Engineer: The target is Polymerase nucleotidyl transferase domain-containing protein, from Bacteria.

Its sequence: MTDRLTIDREALAAFCRSNGIRKLSLFGSALRDDFGPESDVDVLVEFEEGVRPSLLTLAGLEARLRPFFGGRRVDLGRPEDLHPALADRIMRSAERQYERA

The starting antibody Fv, heavy-chain then light-chain: VH: DVQLQESGPSLVKPSQTLSLTCSVTGDSIASDSWSWIRKFPGNRLEYMGYVTVFGKIYYNPSLKSRISITRDTSKNQYYLDLNSVTTEDTATYYCANRQRFYWGQGTLVTVSA VL: DIVLTQSPATLSVTPGNSVSLSCRASQSVGSALHWYQQKSHESPRLLIKYASRRASGIPSRFRGRGRGTRFRLSINSVETEDFGMYFCQQVKERISTFGGGTKLEIK

A model of the two together, with the target as the first chain:
Amino acid sequence: MTDRLTIDREALAAFCRSNGIRKLSLFGSALRDDFGPESDVDVLVEFEEGVRPSLLTLAGLEARLRPFFGGRRVDLGRPEDLHPALADRIMRSAERQYERA
Amino acid sequence: DVQLQESGPSLVKPSQTLSLTCSVTGDSIASDSWSWIRKFPGNRLEYMGYVTVFGKIYYNPSLKSRISITRDTSKNQYYLDLNSVTTEDTATYYCANRQRFYWGQGTLVTVSA
Amino acid sequence: DIVLTQSPATLSVTPGNSVSLSCRASQSVGSALHWYQQKSHESPRLLIKYASRRASGIPSRFRGRGRGTRFRLSINSVETEDFGMYFCQQVKERISTFGGGTKLEIK
């Protein structure tokens, strides 16, 4: 486990607040022992009530999140973008990085 | 451990669609990213594309007009369709886990009149 | 596309001797390079990930080094099971590319 993410939480919190993000979590490869310097980072976001980003906005957020994860590629999605049969399992195992107080 | 197995026809005629299935055991395909890769005669490898945990798909630009990758999470399978094949599409086709380095055994598909 | 050039194309070696295989990238891939071994009728086997990290179960005689555009795979004291094809793969981009391979064969 030599390439654990070190995340600037203050900067991430500011990013999330200015983009209407209520909660941001990691799952998948980022939580595994085989995570490496060019691994994709699987990210779940929940938006504040009433915030409904377009697909283009989500793609933009995906690109702008890369600096927080060592420049790695980010695969960004919402809980509703997960397959329904696995969403609960994935969300229970996800590791929170930011949540609005 | 995760195991992958390719299946489909070994012979396809030119102009037809090559269709392959990857069956995965040991993990759910909805929880990870999965690739198709092929090896031509003469040992050249080509990365064809992959599907993410969210079902988003990325294709090799050289194949974009002909390739389709889909998945069926209930069967724990994902698929490759390659349209309008020619003899130059003759290759051994592999399915693979994108980030954990598990590969299937490969299946030779010959495109011949 | 990032082009990976492997050399030599074929490398003949007597078992017990050591070899070094080259992979050169047309542009920097940082450490985002993997090495595979593939024997006849088998799937590729990961040897080295991220330029220098041996994969699980890989003997210490396999060593990778390099960064940027120049990478090498060393095999110290080649054993008879080591003969076969060796490929490098860049994973810097979403759609990766592979080198053309080096065939390691008995002298």
């Amino acid at each position: 486990m030599t390439d654990r993410l070190t995340i600037d939480r203050e900067a991430l919190a500011a990013f999330c607040r200015s983009n209407g993000i209520r909660k941001l979590s990691l799952f998948g490869s980022a939580l595994r022992d085989d995570f490496g310097p060019e691994s994709d980072v699987d990210v779940l976001v929940e938006f504040e009530e009433g915030v409904r980003p377009s697909l283009l906005t989500l793609a933009g957020l995906e690109a702008r999140l890369r600096p927080f994860f060592g420049g790695r590629r980010v695969d960004l999605g919402r809980p509703e973008d997960l397959h329904p049969a696995l969403a609960d399992r994935i969300m229970r195992s996800a590791e929170r990085q930011y949540e609005r107080a | 451990d995760v195991q992958l197995q390719e299946s489909g026809p070994s012979l396809v005629k030119p102009s037809q669609t090559l269709s392959l299935t990857c069956s995965v055991t040991g993990d759910s395909i909805a929880s990870d990213s999965w690739s198709w890769i092929r090896k031509f005669p003469g040992n050249r490898l080509e990365y064809m594309g992959y599907v993410t945990v969210f079902g988003k798909i990325y294709y090799n630009p050289s194949l974009k007009s002909r390739i389709s990758i889909t998945r069926d999470t209930s069967k724990n399978q994902y698929y490759l369709d390659l349209n309008s094949v020619t003899t130059e599409d003759t290759a051994t086709y592999y399915c693979a886990n994108r980030q954990r380095f598990y590969w299937g055994q490969g299946t030779l598909v010959t495109v011949s009149a | 596309d990032i082009v990976l050039t492997q050399s030599p194309a074929t490398l003949s070696v007597t078992p017990g001797n050591s070899v070094s295989l080259s992979c050169r990238a047309s542009q920097s891939v940082g450490s985002a390079l993997h090495w595979y071994q593939q024997k006849s009728h088998e799937s590729p086997r990961l040897l080295i990930k991220y330029a220098s990290r041996r994969a699980s179960g890989i003997p210490s005689r396999f060593r990778g080094r390099g960064r940027g555009t120049r990478f090498r795979l060393s095999i110290n004291s080649v054993e008879t099971e080591d003969f076969g094809m060796y490929f490098c793969q860049q994973v810097k981009e979403r759609i990766s590319t592979f080198g053309g391979g080096t065939k390691l064969e008995i002298k």

Every structure and outcome discussed here is computed, a forecast of interface quality that no experiment has tested.

After light-chain Ala32Pro, does the binder attach to the target better than before?

Analyst: Residues are numbered sequentially along each chain. Light-chain Ala32, in CDR-L1, rests against the target's Glu38. No, binding is predicted to stay about as before, so the running best is unchanged. Pro32 keeps the Glu38 contact, though light-chain Lys92 loses its salt bridge to that same residue. Both side chains are small and nonpolar, which probably explains the tie.

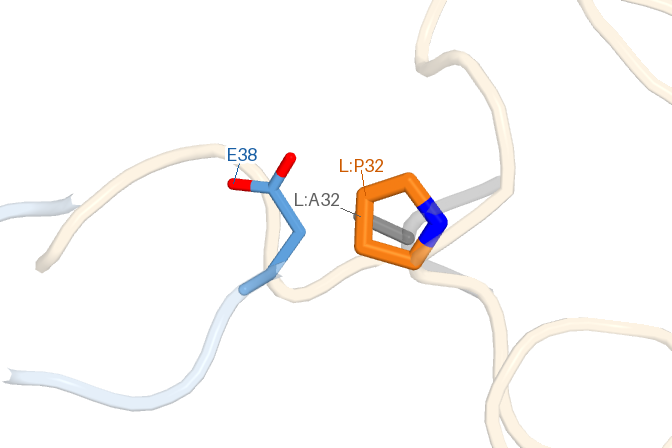
Light-chain Ala32Pro near the target's Glu38, with the old side chain in gray, the new one in orange and the target in blue. These views use one predicted model apiece and draw its polar contacts as dashes; the discussion ignores those that don't recur across predictions.

Engineer: How does the light-chain Glu93Gln variant compare with the running best in its affinity for the target?

Analyst: Glu93, in CDR-L3, makes only marginal contact with the target's Arg73. The variant is predicted to match the running best closely, and the latter stays. Gln93 has the same faint contact. The edit removes a negative charge near a positive residue, but the charge was probably too loosely engaged to matter.

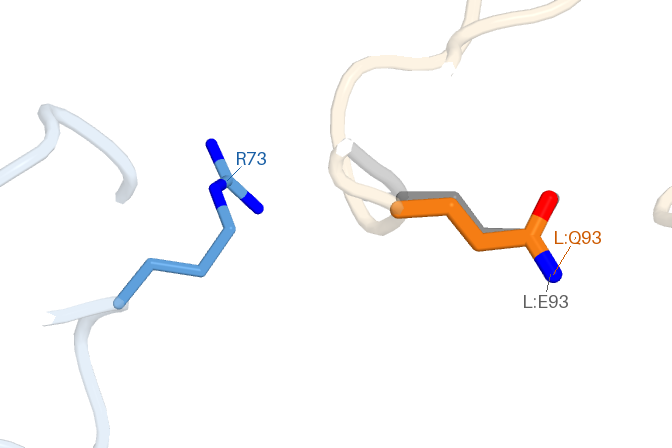
Light-chain Glu93Gln near the target's Arg73.

Engineer: Does heavy-chain Ala30Arg weaken binding?

Analyst: Ala30, in CDR-H1, sits against the target's His83 and Leu86. Yes, by a wide margin in the predictions, and the edit is dropped. The model can't place the variant reliably, so there are no new contacts to read. A long, charged side chain is likely a poor replacement for a small one beside Leu86.

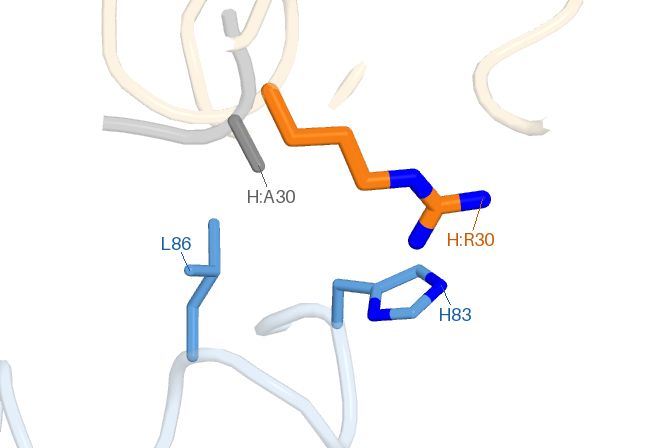
Heavy-chain Ala30Arg near the target's His83 and Leu86.

Engineer: And heavy-chain Ala30Ser at the same position: what does it do to affinity for the target?

Analyst: The starting point is again Ala30 against His83 and Leu86. The edit is predicted to leave affinity about where it was, and the running best stands. Ser30 keeps Leu86 but not His83, and light-chain Lys92 loses its salt bridge to Glu38. Serine is nearly as small as alanine, which may be why it is tolerated where arginine is not.

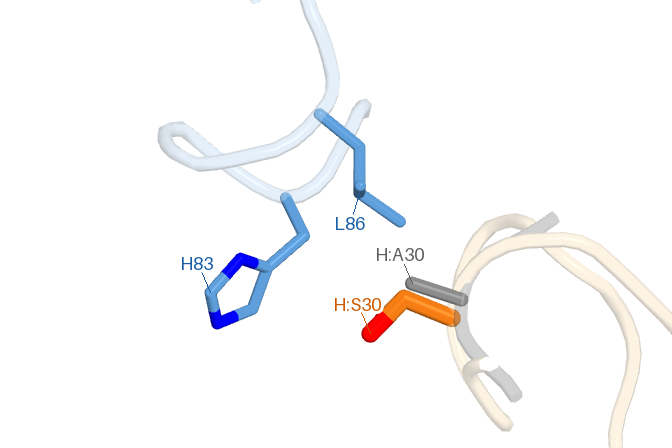
Heavy-chain Ala30Ser near the target's His83 and Leu86.

Engineer: Explain how heavy-chain Asp32Ser changes binding to the target.

Analyst: Asp32, in CDR-H1, forms a salt bridge with the target's Arg32. The edit is expected to leave binding roughly as it is, so nothing is carried forward. Ser32 has no lasting contact with the target, and heavy-chain Gln99 also lets go of Asp40. The contacts alone would suggest a cost, so they don't explain the tie.

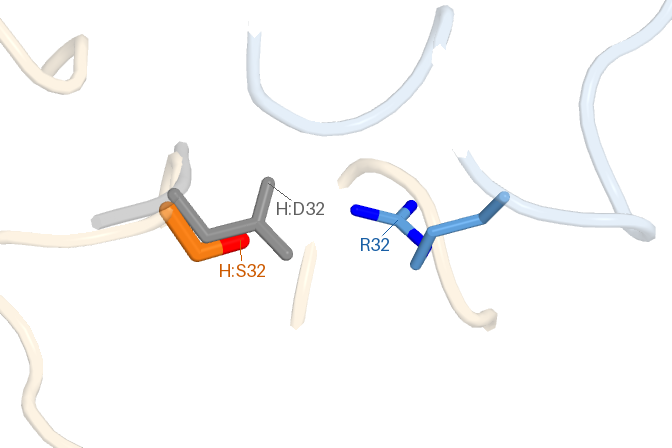
Heavy-chain Asp32Ser near the target's Arg32.

Engineer: Following heavy-chain Phe54Lys, how does the binder compare with the running best?

Analyst: Phe54, in CDR-H2, is the most heavily engaged residue here, touching the target's Phe27, Leu44, Asp75, Leu76, Gly77, Asp81 and Leu82. The variant is predicted to bind far worse, and the running best stays. No dependable pose emerges. Lysine could in principle attract the two aspartates, but it probably can't replace an aromatic ring among Phe27, Leu44, Leu76 and Leu82.

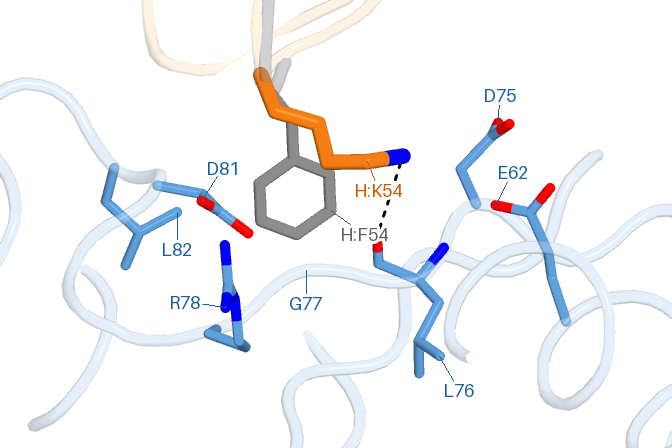
Heavy-chain Phe54Lys near the target's Glu62, Asp75, Leu76, Gly77, Arg78, Asp81 and Leu82.

Engineer: Does the binder attach better after light-chain Ser31Ala?

Analyst: Ser31, in CDR-L1, only grazes the target's Pro37. No, the prediction is about as before, and the running best is kept. Ala31 makes no stable contact, and light-chain Arg53 loses its salt bridge to Asp3. With so little resting on Ser31, a small change there probably has little to disturb.

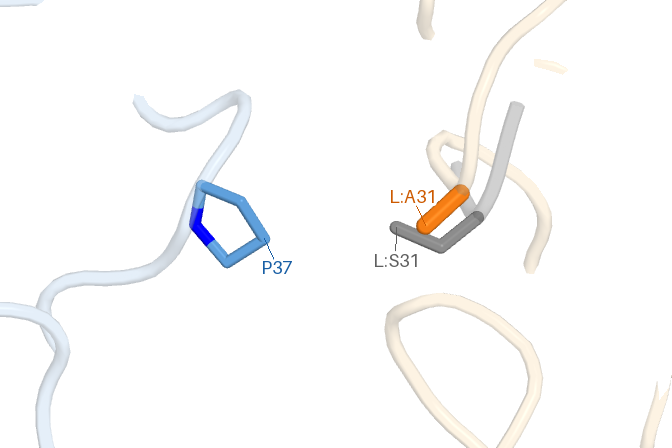
Light-chain Ser31Ala near the target's Pro37.

Engineer: How does heavy-chain Val53Leu + heavy-chain Tyr58His + light-chain Lys92Tyr compare with the running best?

Analyst: Val53, in CDR-H2, rests on the target's Phe27. Tyr58, also in CDR-H2, lightly touches Glu62 and Asp75. Lys92, in CDR-L3, has a salt bridge to Glu38 and a backbone hydrogen bond to Arg73. The trio is predicted to fall short of the running best, which stays. Leu53 still meets Phe27, His58 loses touch, and Tyr92 keeps only the backbone bond. Light-chain Arg94 also loses its hydrogen bond to the backbone of Val74. Since the edits came together, the cost can't be assigned to any one.

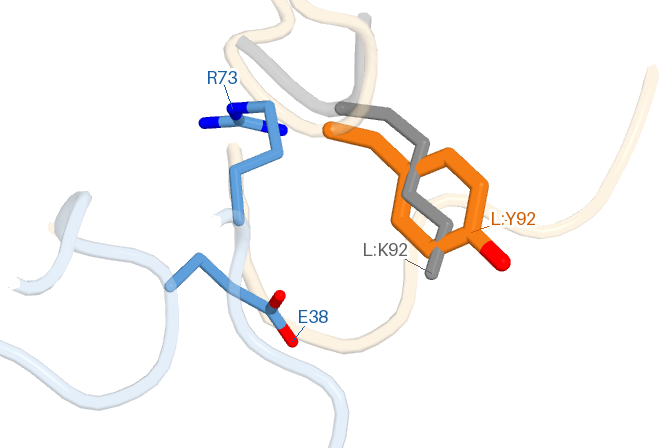
Light-chain Lys92Tyr near the target's Glu38 and Arg73.

Engineer: Does heavy-chain Asp32Lys + heavy-chain Phe54Val + light-chain Ala32Ser weaken binding?

Analyst: Before the edits, Asp32 pairs with the target's Arg32, Phe54 fills its broad patch from Phe27 to Leu82, and light-chain Ala32 touches Glu38. Yes, the predicted loss is large, and the running best stands. The model finds no trustworthy arrangement. Lys32 would put a positive charge near Arg32, and Val54 is much smaller than phenylalanine; either could hurt, but this round can't separate them.

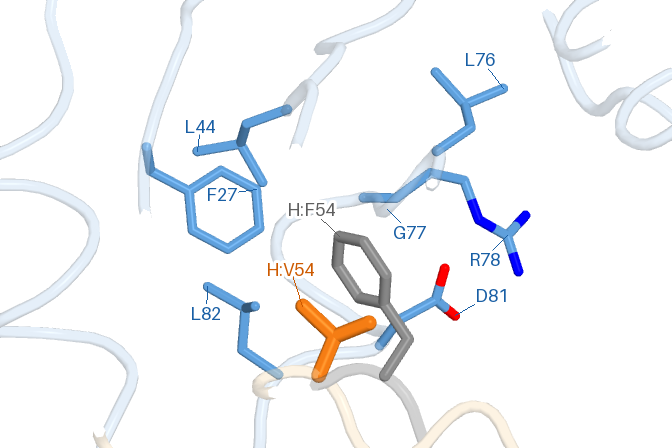
Heavy-chain Phe54Val near the target's Phe27, Leu44, Leu76, Gly77, Arg78, Asp81 and Leu82.

Engineer: What does light-chain Gly30Arg do to affinity for the target?

Analyst: Gly30, in CDR-L1, has no stable contact with the target. The edit is predicted to raise affinity by a large step, and it becomes the new running best. Arg30 forms a salt bridge with Glu38, while light-chain Lys92 gives up its own. The new charge pairing is the likely reason, even with the target's like-charged Arg66 nearby.

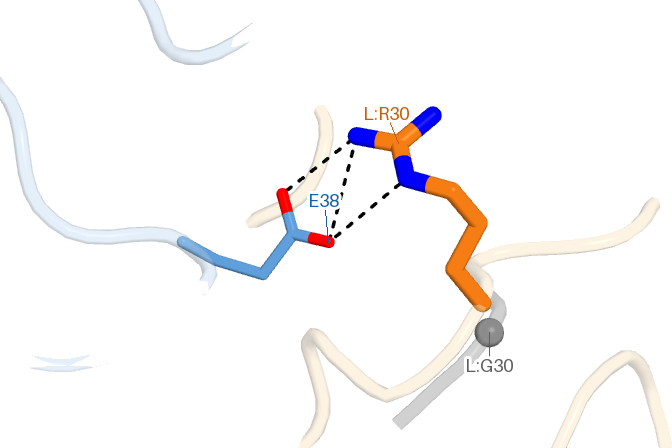
Light-chain Gly30Arg near the target's Glu38.

Engineer: Explain how heavy-chain Val53Tyr + heavy-chain Arg98Gln + light-chain Tyr50Gln changes binding.

Analyst: Val53 rests on the target's Phe27. Arg98, in CDR-H3, has a salt bridge to Asp40, with Arg73 close by. Light-chain Tyr50, in CDR-L2, covers Gly36, Pro37 and Glu38 and hydrogen-bonds to Ser39. Together the edits are predicted to erode binding severely, so Arg30 alone is carried on. No credible pose results. Losing the Arg98 charge and the Tyr50 ring are both plausible causes, but neither is isolated.

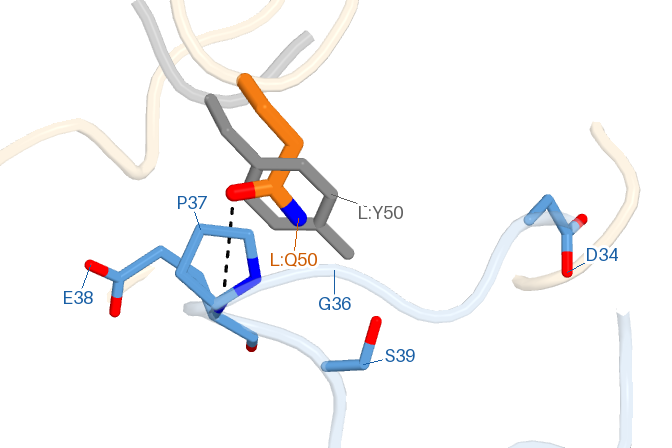
Light-chain Tyr50Gln near the target's Asp34, Gly36, Pro37, Glu38 and Ser39.

Engineer: Following heavy-chain Tyr50His, how does the binder compare with the running best?

Analyst: Heavy-chain Tyr50, in CDR-H2, brushes the target's Asp75. The variant is predicted to bind worse, and the running best remains. His50 loses that touch, and light-chain Arg94 loses its salt bridge to Asp75. Yet heavy-chain Lys56 gains a salt bridge to Asp75 and a hydrogen bond to the backbone of Leu76, and light-chain Ser31 gains one to Glu38. The contacts don't clearly explain the drop.

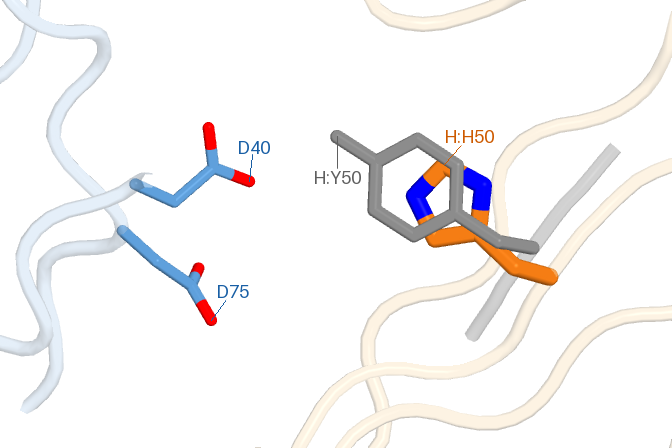
Heavy-chain Tyr50His near the target's Asp40 and Asp75.

Engineer: Does the binder attach better after heavy-chain Phe54Thr + light-chain Arg30Gly + light-chain Tyr50Arg?

Analyst: Phe54 holds its wide patch, Arg30 pairs with the target's Glu38, and light-chain Tyr50 covers Gly36 to Glu38 and bonds to Ser39. No, it is predicted to attach far less well, and the running best is kept. Again there is no reliable pose. The round removes an aromatic ring from each chain along with the Arg30 charge, so the blame stays shared.

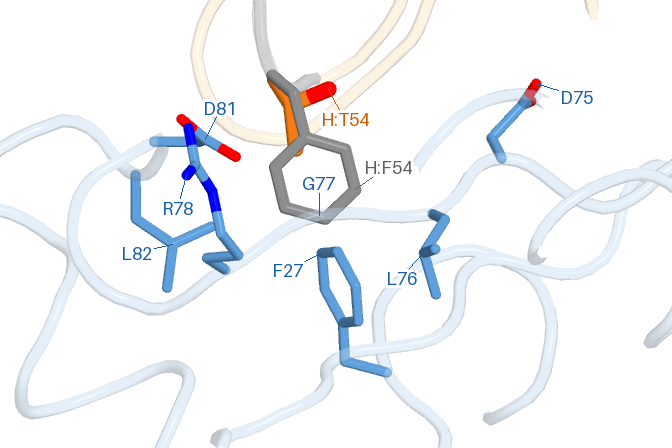
Heavy-chain Phe54Thr near the target's Phe27, Asp75, Leu76, Gly77, Arg78, Asp81 and Leu82.

Engineer: How does the heavy-chain Gln99Ser variant compare with the running best in affinity?

Analyst: Gln99, in CDR-H3, hydrogen-bonds to the target's Ser29 and to the backbone of Asp40, which it also rests against. The variant is predicted to outperform the running best, and it replaces it. Ser99 makes a single hydrogen bond, to Arg32. That is fewer contacts than before, so they don't account for the gain; a smaller side chain may simply fit better.

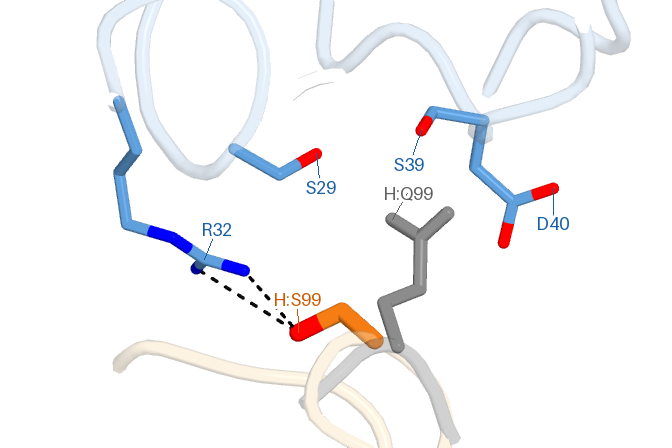
Heavy-chain Gln99Ser near the target's Ser29, Arg32, Ser39 and Asp40.

Engineer: Does heavy-chain Ser28Asp weaken binding?

Analyst: Ser28, in CDR-H1, has slight contact with the target's Leu86. No, binding looks essentially unaffected in the predictions, and the running best stays. Asp28 sits more firmly against Leu86, and heavy-chain Thr73 gains a hydrogen bond to His83. A charged group gains little from a nonpolar leucine, which may be why the extra contact doesn't help.

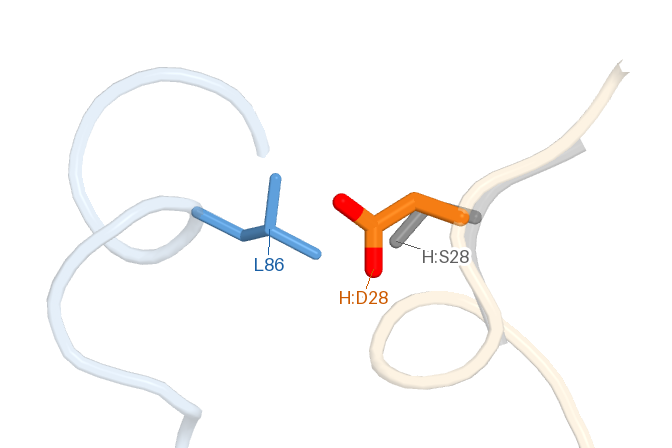
Heavy-chain Ser28Asp near the target's Leu86.

Engineer: What does heavy-chain Ser99His do to affinity?

Analyst: Ser99 now holds the hydrogen bond to the target's Arg32. The edit is predicted to reduce affinity sharply, so Ser99 stays. His99 leans on Asp40 instead, and the Arg32 bond is gone. Heavy-chain Thr52 loses Asp75 and light-chain Arg53 loses Pro37, while light-chain Ser31 gains a hydrogen bond to Glu38. Histidine's bulk is the likely problem.

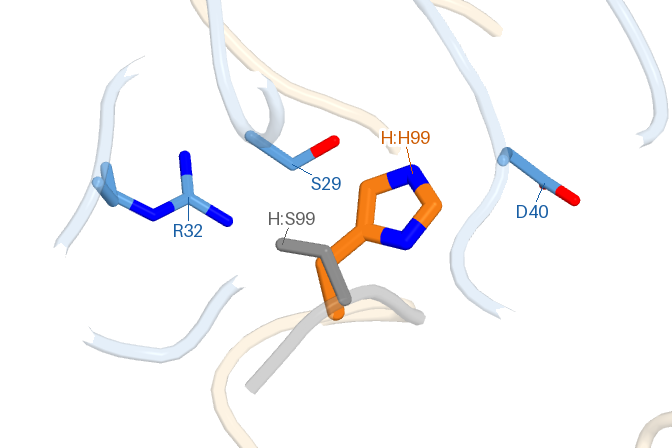
Heavy-chain Ser99His near the target's Ser29, Arg32 and Asp40.

Engineer: Explain how heavy-chain Thr52Asn + light-chain Ala32Gly + light-chain Val91Ile changes binding.

Analyst: Thr52, in CDR-H2, rests on the target's Asp75. Light-chain Ala32 touches Glu38, and Val91, in CDR-L3, makes a backbone hydrogen bond to Arg73. The set is predicted to boost binding and becomes the new running best. Asn52 adds a hydrogen bond to Asp75. Ile91 keeps its backbone bond and reaches Glu38, where Gly32 now has only a trace of contact. Asparagine's polar side chain suits Asp75, but the gain belongs to the set.

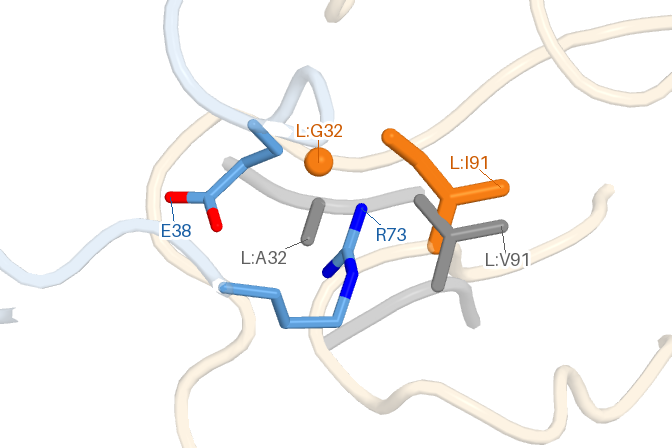
Light-chain Val91Ile and Ala32Gly near the target's Glu38 and Arg73.

Engineer: Following heavy-chain Arg100Gln, how does the binder compare with the running best?

Analyst: Arg100, in CDR-H3, lies against the target's Arg32 despite their like charges. The variant is predicted to bind far worse, and the edit is rejected. Gln100 has no stable contact, and three neighbors lose theirs: Asp32 and Ser99 to Arg32, and Asn52 to Asp75. Thr73 gains a hydrogen bond to His83. Charge alone would favor the edit, so the lost contact is the likelier reason.

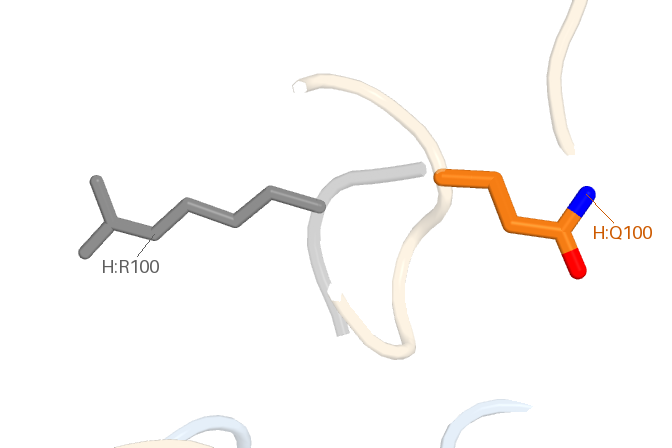
Heavy-chain Arg100Gln, with the old binder laid onto the new pose and no target residue close enough to be drawn.

Engineer: Which design is the overall best?

Analyst: The one with light-chain Arg30, Gly32 and Ile91 and heavy-chain Asn52 and Ser99, predicted to bind far better than the start: VH: DVQLQESGPSLVKPSQTLSLTCSVTGDSIASDSWSWIRKFPGNRLEYMGYVNVFGKIYYNPSLKSRISITRDTSKNQYYLDLNSVTTEDTATYYCANRSRFYWGQGTLVTVSA VL: DIVLTQSPATLSVTPGNSVSLSCRASQSVRSGLHWYQQKSHESPRLLIKYASRRASGIPSRFRGRGRGTRFRLSINSVETEDFGMYFCQQIKERISTFGGGTKLEIK

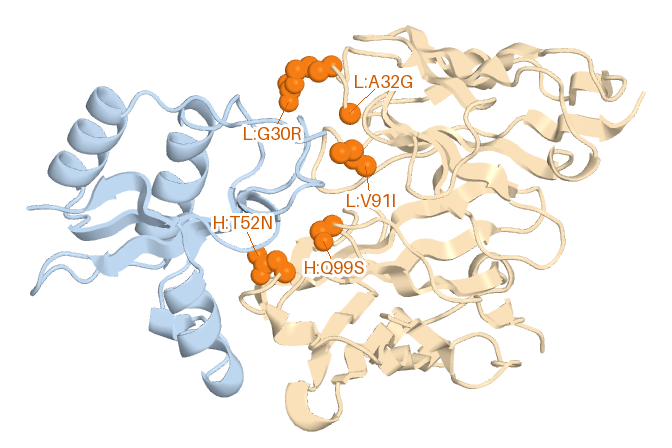
The whole final complex, with the target in pale blue, the binder in pale orange and the side chains that differ from the start as orange spheres.

Engineer: What does this target want from a binder?

Analyst: The predictions favor a large aromatic at heavy-chain 54, set among Phe27, Leu44, Leu76 and Leu82. Lysine fails there alone, and valine and threonine fail in combined rounds. They favor a positive charge at light-chain 30 to meet Glu38, and the arginine at heavy-chain 100.

Small side chains suit two heavy-chain positions: alanine or serine at 30, but not arginine, and serine at 99 over glutamine and especially histidine. Heavy-chain Tyr50 is better kept than changed to histidine. Light-chain Tyr50 and heavy-chain Arg98 look worth keeping too, though they were only changed alongside other residues. Asn52, Gly32 and Ile91 are supported only as a set.

Some positions are forgiving: light-chain Ser31Ala, Ala32Pro and Glu93Gln, and heavy-chain Ser28Asp and Asp32Ser, all come out level. What to avoid is bulk or charge beside Leu86, loss of the ring at heavy-chain 54, and judging an edit by its contact count alone.